# Mutating a nanobody against a Roseibium ArsR family regulator

The target was an ArsR family transcriptional regulator from Roseibium.

Target sequence: MDVSKTTVLFLCRDNALLGPLAEAYFNRQGGGLVRSFSAGVDPVDELDSNVTRLLCARGMSVDGLGPKSFEVFTMAHAPLPDRLIVLDGCFLPELPKPWQGEVPVHNWCVAAGVGYPRSYSAAAEYFRRIRNAVDRVLEPGPRETYPSTRVA

Starting nanobody, numbered sequentially along the chain: QVQLVESGGGLAKPGGSLRLSCVATGTVSRIAIGGWYRQAPGKDRELVAEITAGGTINYADSVKGRFTISRDDAKNAVYLQMSDLKSEDTAVYYCNIFAFVRGGGSESLETYWGQGTRVTVSS

The two are predicted to dock like this:
């Protein structure tokens, strides 16, 4: 394993919508400097149909995206995360043993609450929040023309 | 090569203040996320505060209103101002950075931990 390259794991409840969007966008914006994956605490069987629509509108592929359990990343020879990013307030009571120790956990909360809506307009807003959060991590310093911390 | 130089720890009385500094040297071009973690004896390492390049800040609930994180991008430094210190703040404090690093003609985004600086709060 290349120990100099950071592995980021995006975590959400079902890995159908938020995780795949974050994984795709972060990998594109990282330009080969990082490696990210996504997983669910309680994954479903299929991607939300809005993932394809939202990604394709921005020229991104859905190849390699799909709901999967966080437990895939605890198996022997799995890529172990160096950082966790929780997207929807999902909760692991304890981190799995392979991850315990020095894994920073970041909480972005781009969608939260029970049964958050999954319409196209709602999914587009969650994706906007994801893009903003990624860009604020990967961009040089704050913008100075106005104190707002959100950019569309 | 990247080195984190941590300073500012030591002994404080309850209600006192300390300021921790973490300066990234070497081939760091900029810090994407800077943060402070702490580990008390017999406990897991926990997040204290973090700050992103875009200015988003997050604090552990136990330190909100008492600690302030800041950064100085010209110096590649991350600071933790600790005020109103309590005995439960006693721990080894570790700087953590997620930073763009130049090496071998290319750039990568990498994670580094400091060696730790001890803070003891006792009467």
């Amino acid at each position: 394993m290349d120990v100099s390259k950071t592995t980021v794991l995006f975590l959400c409840r079902d890995n159908a919508l938020l995780g795949p969007l974050a994984e795709a966008y972060f990998n594109r914006q990282g330009g080969g400097l990082v490696r990210s994956f996504s997983a669910g605490v309680d994954p479903v069987d299929e991607l939300d149909s809005n993932v394809t629509r939202l990604l394709c509108a921005r020229g991104m592929s859905v190849d390699g995206l799909g709901p999967k359990s966080f437990e895939v990343f605890t198996m022997a020879h799995a890529p172990l995360p160096d950082r966790l990013i929780v997207l929807d307030g999902c909760f692991l009571p304890e981190l799995p043993k392979p991850w315990q120790g020095e894994v920073p956990v970041h909480n972005w909360c781009v969608a939260a609450g029970v049964g958050y809506p999954r319409s196209y307009s709602a999914a587009a807003e969650y994706f906007r929040r994801i893009r903003n959060a990624v860009d604020r991590v990967l961009e040089p310093g704050p913008r100075e023309t106005y104190p707002s911390t959100r950019v569309a | 090569q990247v080195q984190l130089v941590e300073s500012g720890g030591g002994l404080a009385k309850p209600g006192g203040s300390l300021r921790l500094s973490c300066v990234a040297t070497g081939t760091v071009s900029r810090i994407a996320i800077g943060g402070w973690y702490r580990q008390a004896p017999g406990k897991d390492r926990e997040l204290v505060a973090e700050i992103t390049a875009g200015g988003t800040i997050n604090y552990a609930d136990s330190v909100k209103g008492r600690f302030t994180i800041s950064r100085d991008d010209a110096k590649n430094a991350v600071y933790l101002q600790m005020s109103d210190l309590k005995s439960e703040d006693t721990a080894v404090y570790y700087c953590n950075i997620f930073a763009f690093v130049r090496g071998g003609g290319s750039e990568s985004l990498e994670t580094y931990w400091g060696q730790g600086t001890r803070v003891t709060v006792s009467s």

All structures and outcomes here are computed predictions, and none was tested experimentally.

## 1. Ser29Thr and Phe98Trp

The binder's Ser29, in CDR1, had no steady target contact, while Phe98, in CDR3, lay against target Thr6, Arg83 and Val137. Against the starting design, Ser29Thr with Phe98Trp likely won on binding by a wide margin, and the mutant became the baseline. Thr29 stayed out of contact, but Trp98 reached target Val8 and Phe26, keeping Arg83 and Val137 while leaving Thr6. The larger indole probably filled this hydrophobic patch better, although neither mutation was tried alone.

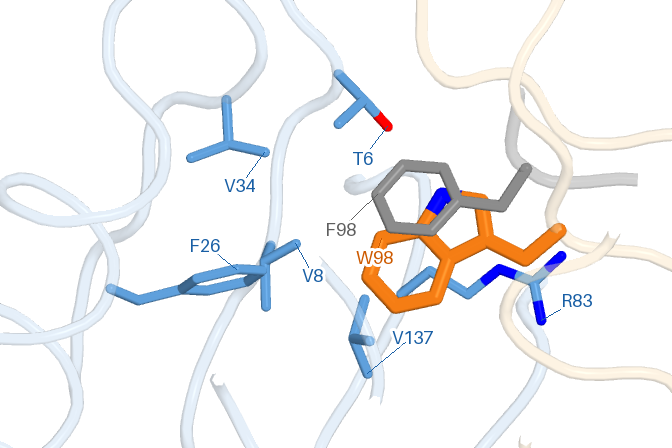
Phe98Trp near target Thr6, Val8, Phe26, Val34, Arg83 and Val137, with the old side chain gray, the new one orange and the target's residues blue. Throughout, dashed lines are the polar contacts of just the one model drawn; a bond that most other predictions lack is treated as absent in the text.

## 2. Glu110Gln

In the baseline, Glu110 of CDR3 made no lasting contact. The predicted consequence of Glu110Gln for complex formation was a gain, and it was carried forward. Gln110 hydrogen-bonded to the backbone of target Ser4. An amide can donate a hydrogen bond where a carboxylate cannot, which may explain the benefit.

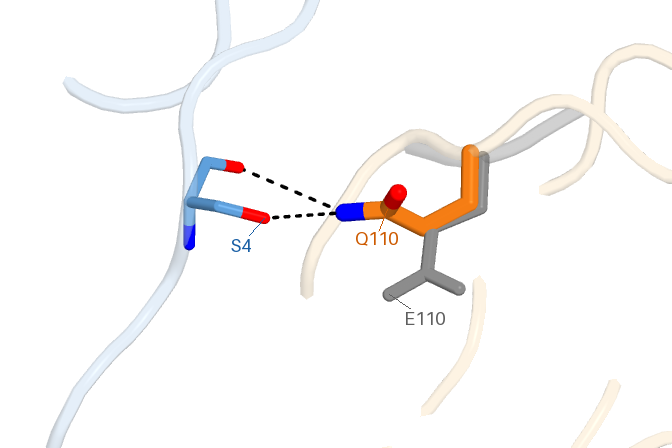
Glu110Gln beside target Ser4.

## 3. Thr56Asn and Thr111Glu

Thr56, in CDR2, hydrogen-bonded to target Arg136, and Thr111, in CDR3, bonded to and rested against target Arg83. What Thr56Asn with Thr111Glu did to predicted binding was reduce it sharply, so the baseline stood. No reliable pose emerged. Glutamate might seem a natural partner for Arg83, but it is longer than threonine and target Asp82 lies nearby. Either mutation could have been responsible.

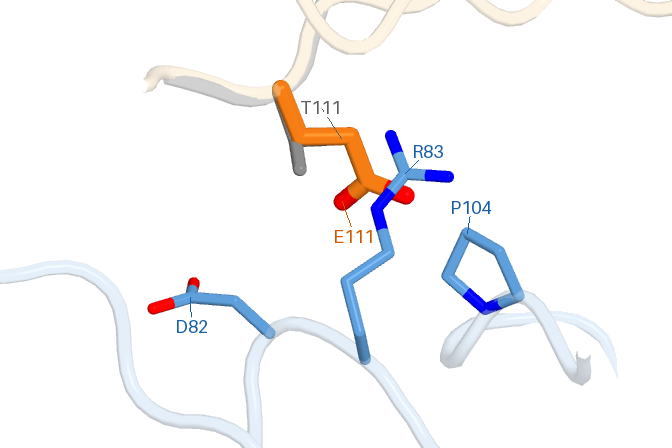
Thr111Glu laid onto the baseline pose, with target Asp82, Arg83 and Pro104.

## 4. Glu50Arg and Leu109Arg

Glu50 of CDR2 hydrogen-bonded to target His106, and Leu109 of CDR3 leaned on target Thr6. Glu50Arg with Leu109Arg made a much worse predicted binder and was dropped. The mutant could not be placed confidently on the target. Reversing the charge at 50 presumably sacrificed the histidine bond, while Arg109 would have brought a charge into largely nonpolar surroundings; the two effects could not be separated.

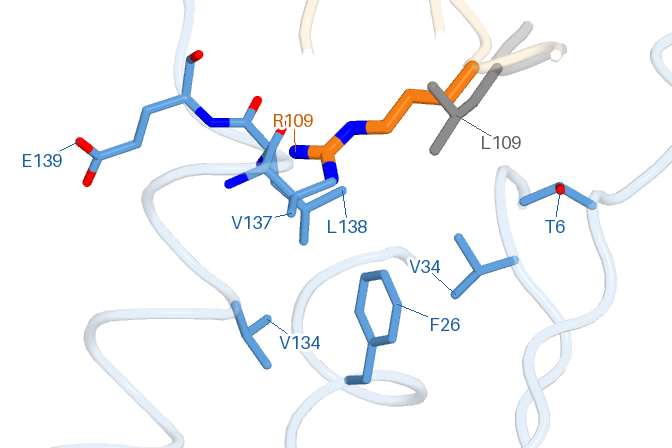
Leu109Arg superimposed on the baseline pose, with target Thr6, Phe26, Val34, Val134, Val137, Leu138 and Glu139.

## 5. Glu50Ile and Gly104Phe

This mutant replaced the same partner of target His106, Glu50, along with Gly104, a CDR3 residue with no steady contact. Introduced into the binder, Glu50Ile and Gly104Phe gave a predicted affinity that was badly compromised, and neither was kept. Again the pose was uncertain. Isoleucine's side chain cannot hydrogen-bond, so both results fitted a need for Glu50, though the bulky Phe104 may also have contributed.

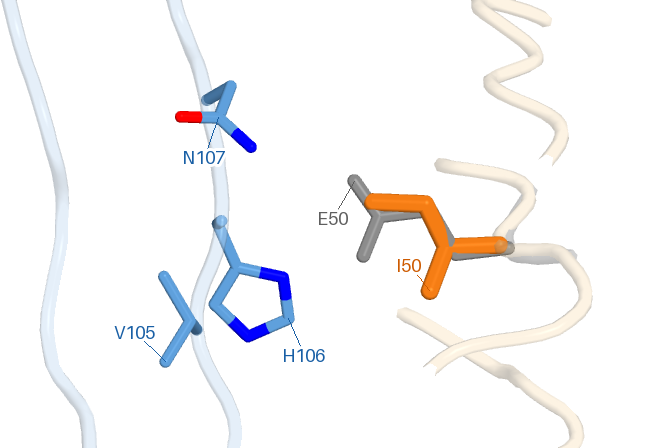
Glu50Ile laid onto the baseline pose, near target Val105, His106 and Asn107.

## 6. Gly104Arg and Leu109Tyr

The binder's Gly104 was free of the target, and Leu109 touched target Thr6. Against the baseline, Gly104Arg with Leu109Tyr likely lost heavily on binding and was discarded. Arg104 found no partner. Tyr109 met target Leu33, Val34 and Leu138, bonded to the Leu138 backbone, and bonded through its own backbone to Thr6. Elsewhere, binder Gly54 gained a backbone bond with target Arg136, but Thr56 lost its bond to that residue and framework Arg45 let go of target Gly101. Accommodating the ring may have cost more than its contacts repaid, though Arg104 could share the blame.

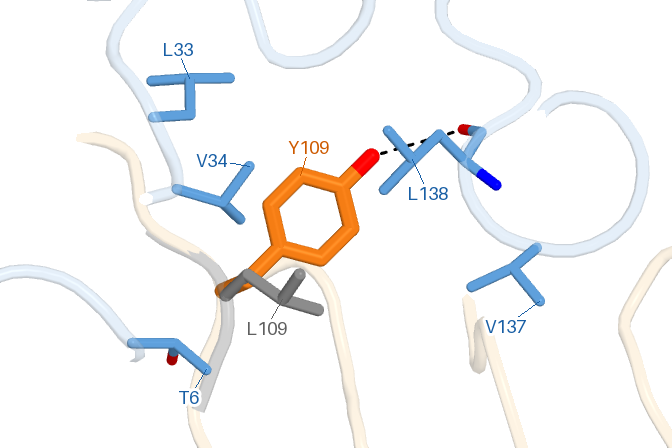
Leu109Tyr among target Thr6, Leu33, Val34, Val137 and Leu138.

## 7. Arg30Met

Arg30, in CDR1, hydrogen-bonded to the backbone of target Leu138, at the end of a helix, and lay against Pro140. The modelled consequence of Arg30Met was a large loss in binding, so arginine stayed. Met30 touched target Glu139 and Pro140 but made no hydrogen bond, and binder Arg45 lost its bond to target Gly101. Nonpolar contact apparently could not replace a charged donor facing the helix's exposed carbonyls.

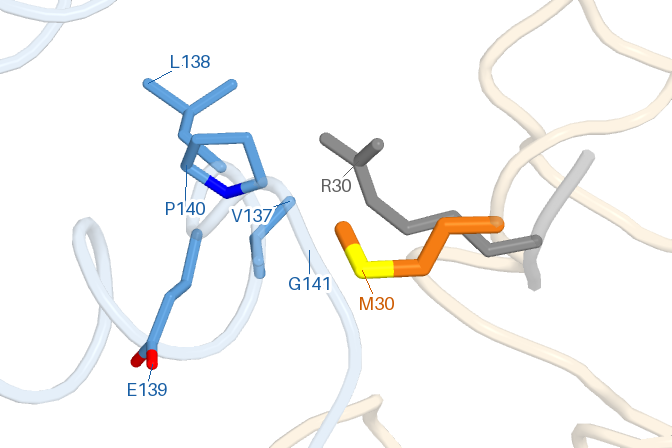
Arg30Met beside target Val137, Leu138, Glu139, Pro140 and Gly141.

## 8. Gly103Ser

Gly103 of CDR3 had no stable contact with the target. What Gly103Ser did to predicted binding was essentially nothing, and it was not adopted. Ser103 also stayed clear, which probably explains the tolerance. Binder Arg45 gained a salt bridge with target Glu102, while Tyr37 lost contact with target Pro104.

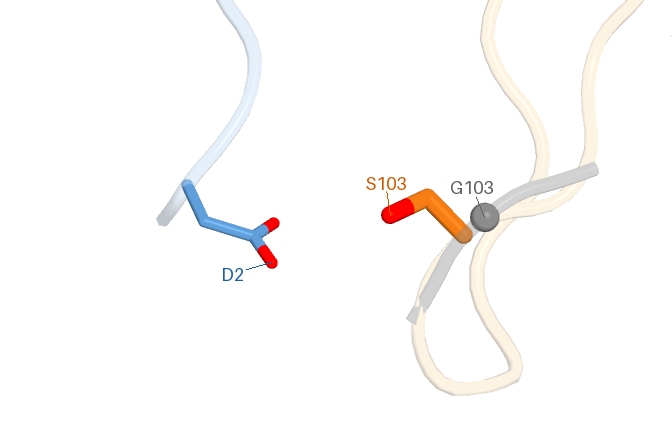
Gly103Ser with target Asp2.

## 9. Gly104Pro and Gly105Ala

Neither of these CDR3 glycines engaged the target steadily. Gly104Pro with Gly105Ala brought no real change in predicted binding, and the baseline was retained. The new residues remained unengaged, so this stretch seemed not to need glycine's flexibility. Binder Thr56 lost its bond to target Arg136, suggesting that this bond was dispensable.

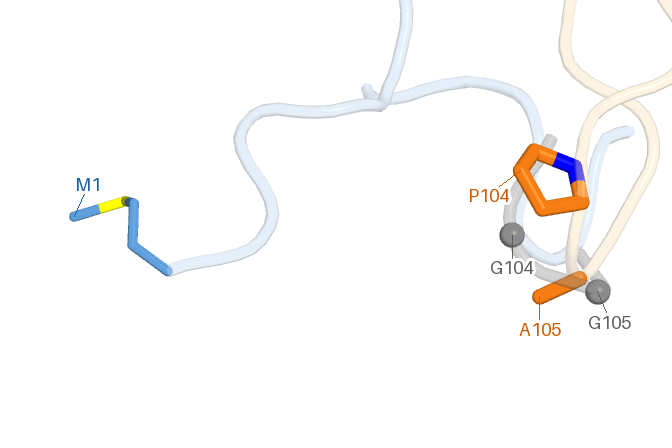
Gly104Pro and Gly105Ala with target Met1.

## 10. Arg30Asn and Ile33Leu

In CDR1, Arg30 held the target's Leu138 backbone and Pro140, and Ile33 rested on target His106. Introduced together, Arg30Asn and Ile33Leu left the predicted affinity severely compromised and were rejected. Leu33 kept the histidine contact, but Asn30 only grazed target Glu139, Pro140, Gly141 and Arg143. Binder Ile97 lost its backbone bond to target Arg83 and Phe100 left target Leu138, although Gly54 gained a backbone bond with target Arg136. Asparagine was probably too short to replace arginine, but a cost from Leu33 could not be excluded.

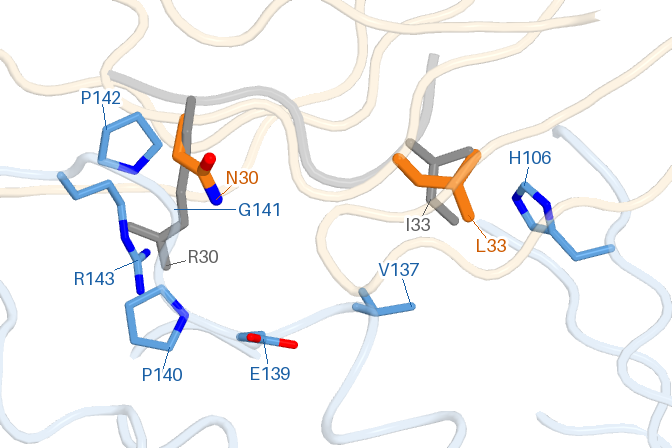
Arg30Asn and Ile33Leu with target His106, Val137, Glu139, Pro140, Gly141, Pro142 and Arg143.

## 11. Ala53Gly and Trp98Phe

Ala53 of CDR2 just brushed target Arg136, while Trp98 sat against target Val8, Phe26, Arg83 and Val137. Ala53Gly with Trp98Phe likely lost to the baseline on binding by a long way and was set aside. Gly53 still brushed Arg136, whereas Phe98 touched Thr6 and no longer reached Phe26. The pose shifted, with binder Leu109 gaining contacts to target Thr6 and Val34 and Arg45 losing its bond to target Gly101. The smaller ring was the likelier cause, though it was not isolated.

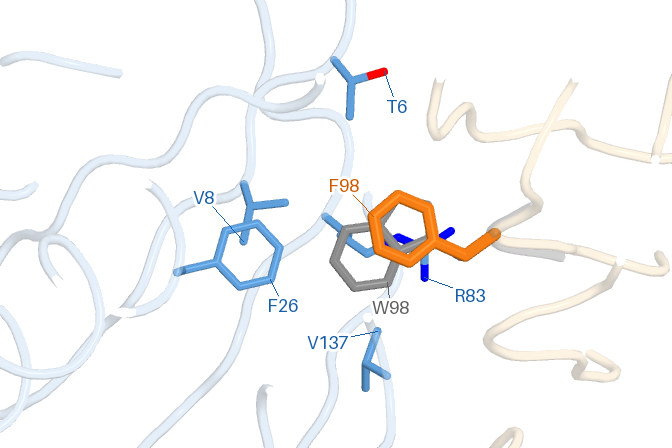
Trp98Phe among target Thr6, Val8, Phe26, Arg83 and Val137.

## 12. Gly54Phe and Gly55Arg

These adjacent CDR2 glycines had no steady contacts in the baseline. The predicted effect of Gly54Phe with Gly55Arg on complex formation was a gain, making this mutant the new baseline. Phe54 spread across target Arg136 and the loop of Glu139, Pro140, Gly141 and Pro142, while Arg55 only skimmed Glu144. Binder Arg45 gained a salt bridge with target Glu102, and Thr56 lost its bond to Arg136. Aromatic rings sit well against prolines, so Phe54 plausibly contributed more, but the mutations were only tried together.

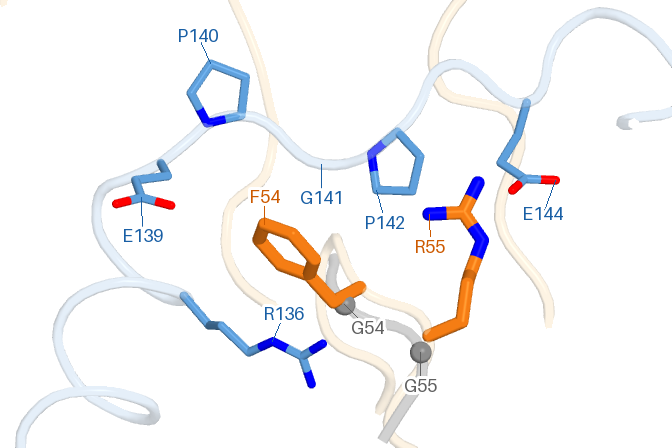
Gly54Phe and Gly55Arg with target Arg136, Glu139, Pro140, Gly141, Pro142 and Glu144.

## 13. Leu109Gln

Leu109 still rested against target Thr6. What Leu109Gln did to predicted binding was reduce it drastically, and leucine was kept. No dependable pose remained. Since this mutation came alone, the position mattered more than its modest contact suggested. Glutamine, like arginine and tyrosine before it, carries a polar tip, so the site may prefer a compact, wholly nonpolar side chain.

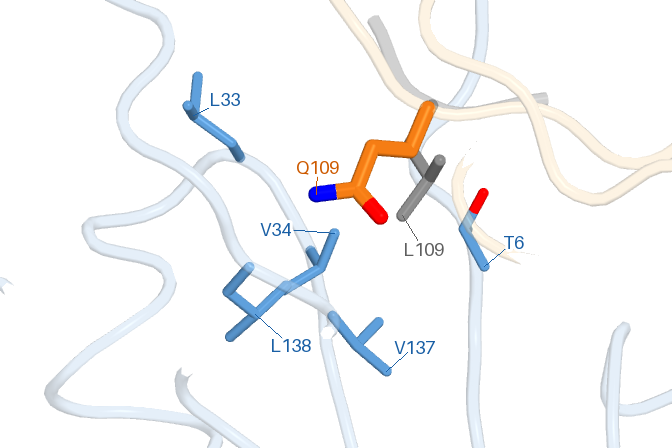
Leu109Gln laid onto the baseline pose, near target Thr6, Leu33, Val34, Val137 and Leu138.

## 14. Trp98Phe and Thr111Ser

In this baseline, Trp98 hydrogen-bonded to target Thr6 and nestled against it, Val8, Phe26, Arg83 and Val137; Thr111 bonded to Arg83. Trp98Phe with Thr111Ser made a far worse predicted binder and was not kept. Ser111 preserved its bond, but Phe98 lost both Phe26 and the Thr6 bond. Binder Leu109 traded its Thr6 contact for a backbone bond with target Leu33. Both reversions to phenylalanine had now fared poorly, pointing to the indole, although each came with a second mutation.

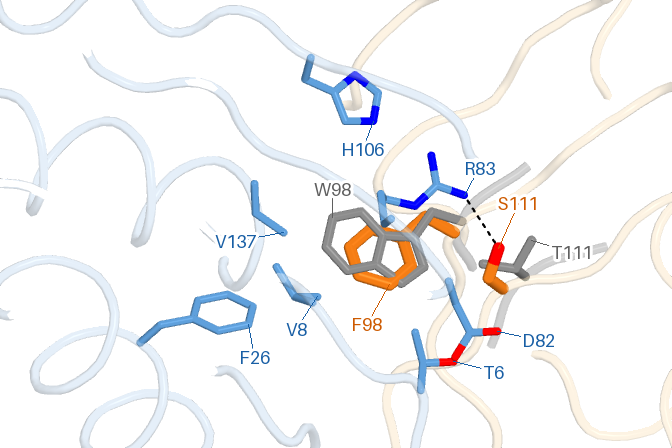
Trp98Phe and Thr111Ser with target Thr6, Val8, Phe26, Asp82, Arg83, His106 and Val137.

## 15. Arg30Lys

Arg30 now bonded to the backbones of target Leu138 and Glu139 and lay against Pro140. Introduced into the binder, Arg30Lys gave a lower predicted affinity, so the baseline held. Lys30 bonded to the Val137 and Glu139 backbones instead and touched Glu139 and Pro140. The penalty was smaller than with methionine, suggesting that a long, charged donor helped, but that arginine's flat guanidinium suited the site better.

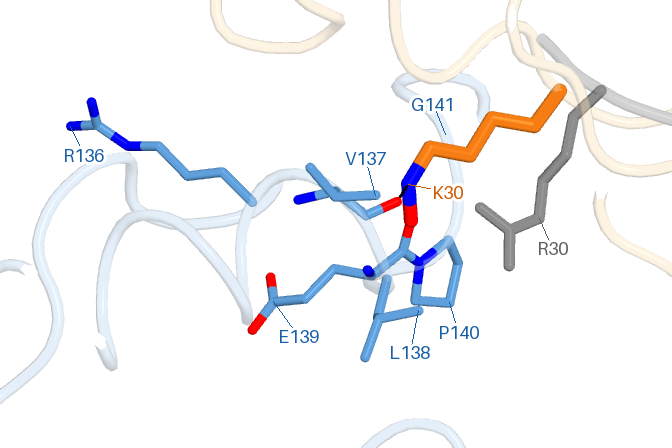
Arg30Lys beside target Arg136, Val137, Leu138, Glu139, Pro140 and Gly141.

## What the target asked of a binder

The best design was mutant 12, carrying Ser29Thr, Gly54Phe, Gly55Arg, Phe98Trp and Glu110Gln. It had a confidently modelled interface and was predicted to bind far better than the start.

Final sequence: QVQLVESGGGLAKPGGSLRLSCVATGTVTRIAIGGWYRQAPGKDRELVAEITAFRTINYADSVKGRFTISRDDAKNAVYLQMSDLKSEDTAVYYCNIWAFVRGGGSESLQTYWGQGTRVTVSS

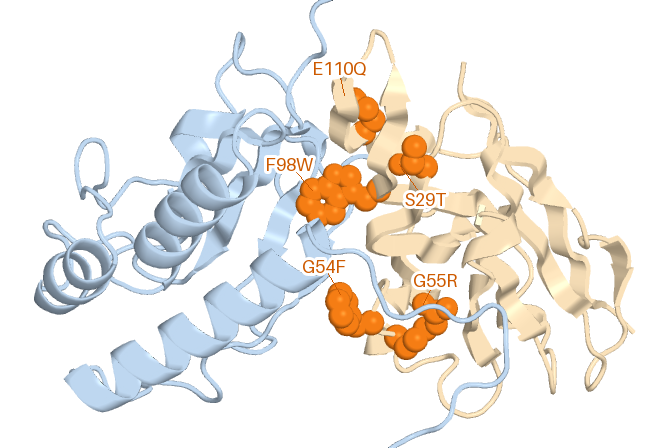
The final complex, with the target pale blue, the binder pale orange and side chains that differ from the start as orange spheres.

The predictions favored tryptophan at binder position 98, large enough to reach target Phe26 amid Val8 and Val137, and arginine at 30, bonding to the backbone where the target's helix ends. They also favored leucine at 109 against target Thr6, a neutral amide at 110 for the Ser4 backbone, and Phe54, paired with Arg55, over the proline-rich loop. Less directly, they supported keeping Glu50 for target His106 and a small hydroxyl side chain at 111 for target Arg83.

Binder positions 103 to 105 tolerated small residues or proline without benefit, and the bond from Thr56 appeared expendable. The predictions argued against shrinking the ring at 98, replacing Arg30 or Glu50, and putting polar-tipped side chains at 109. Bulky residues at 104 also deserved caution, since they appeared only in poorly performing double mutants.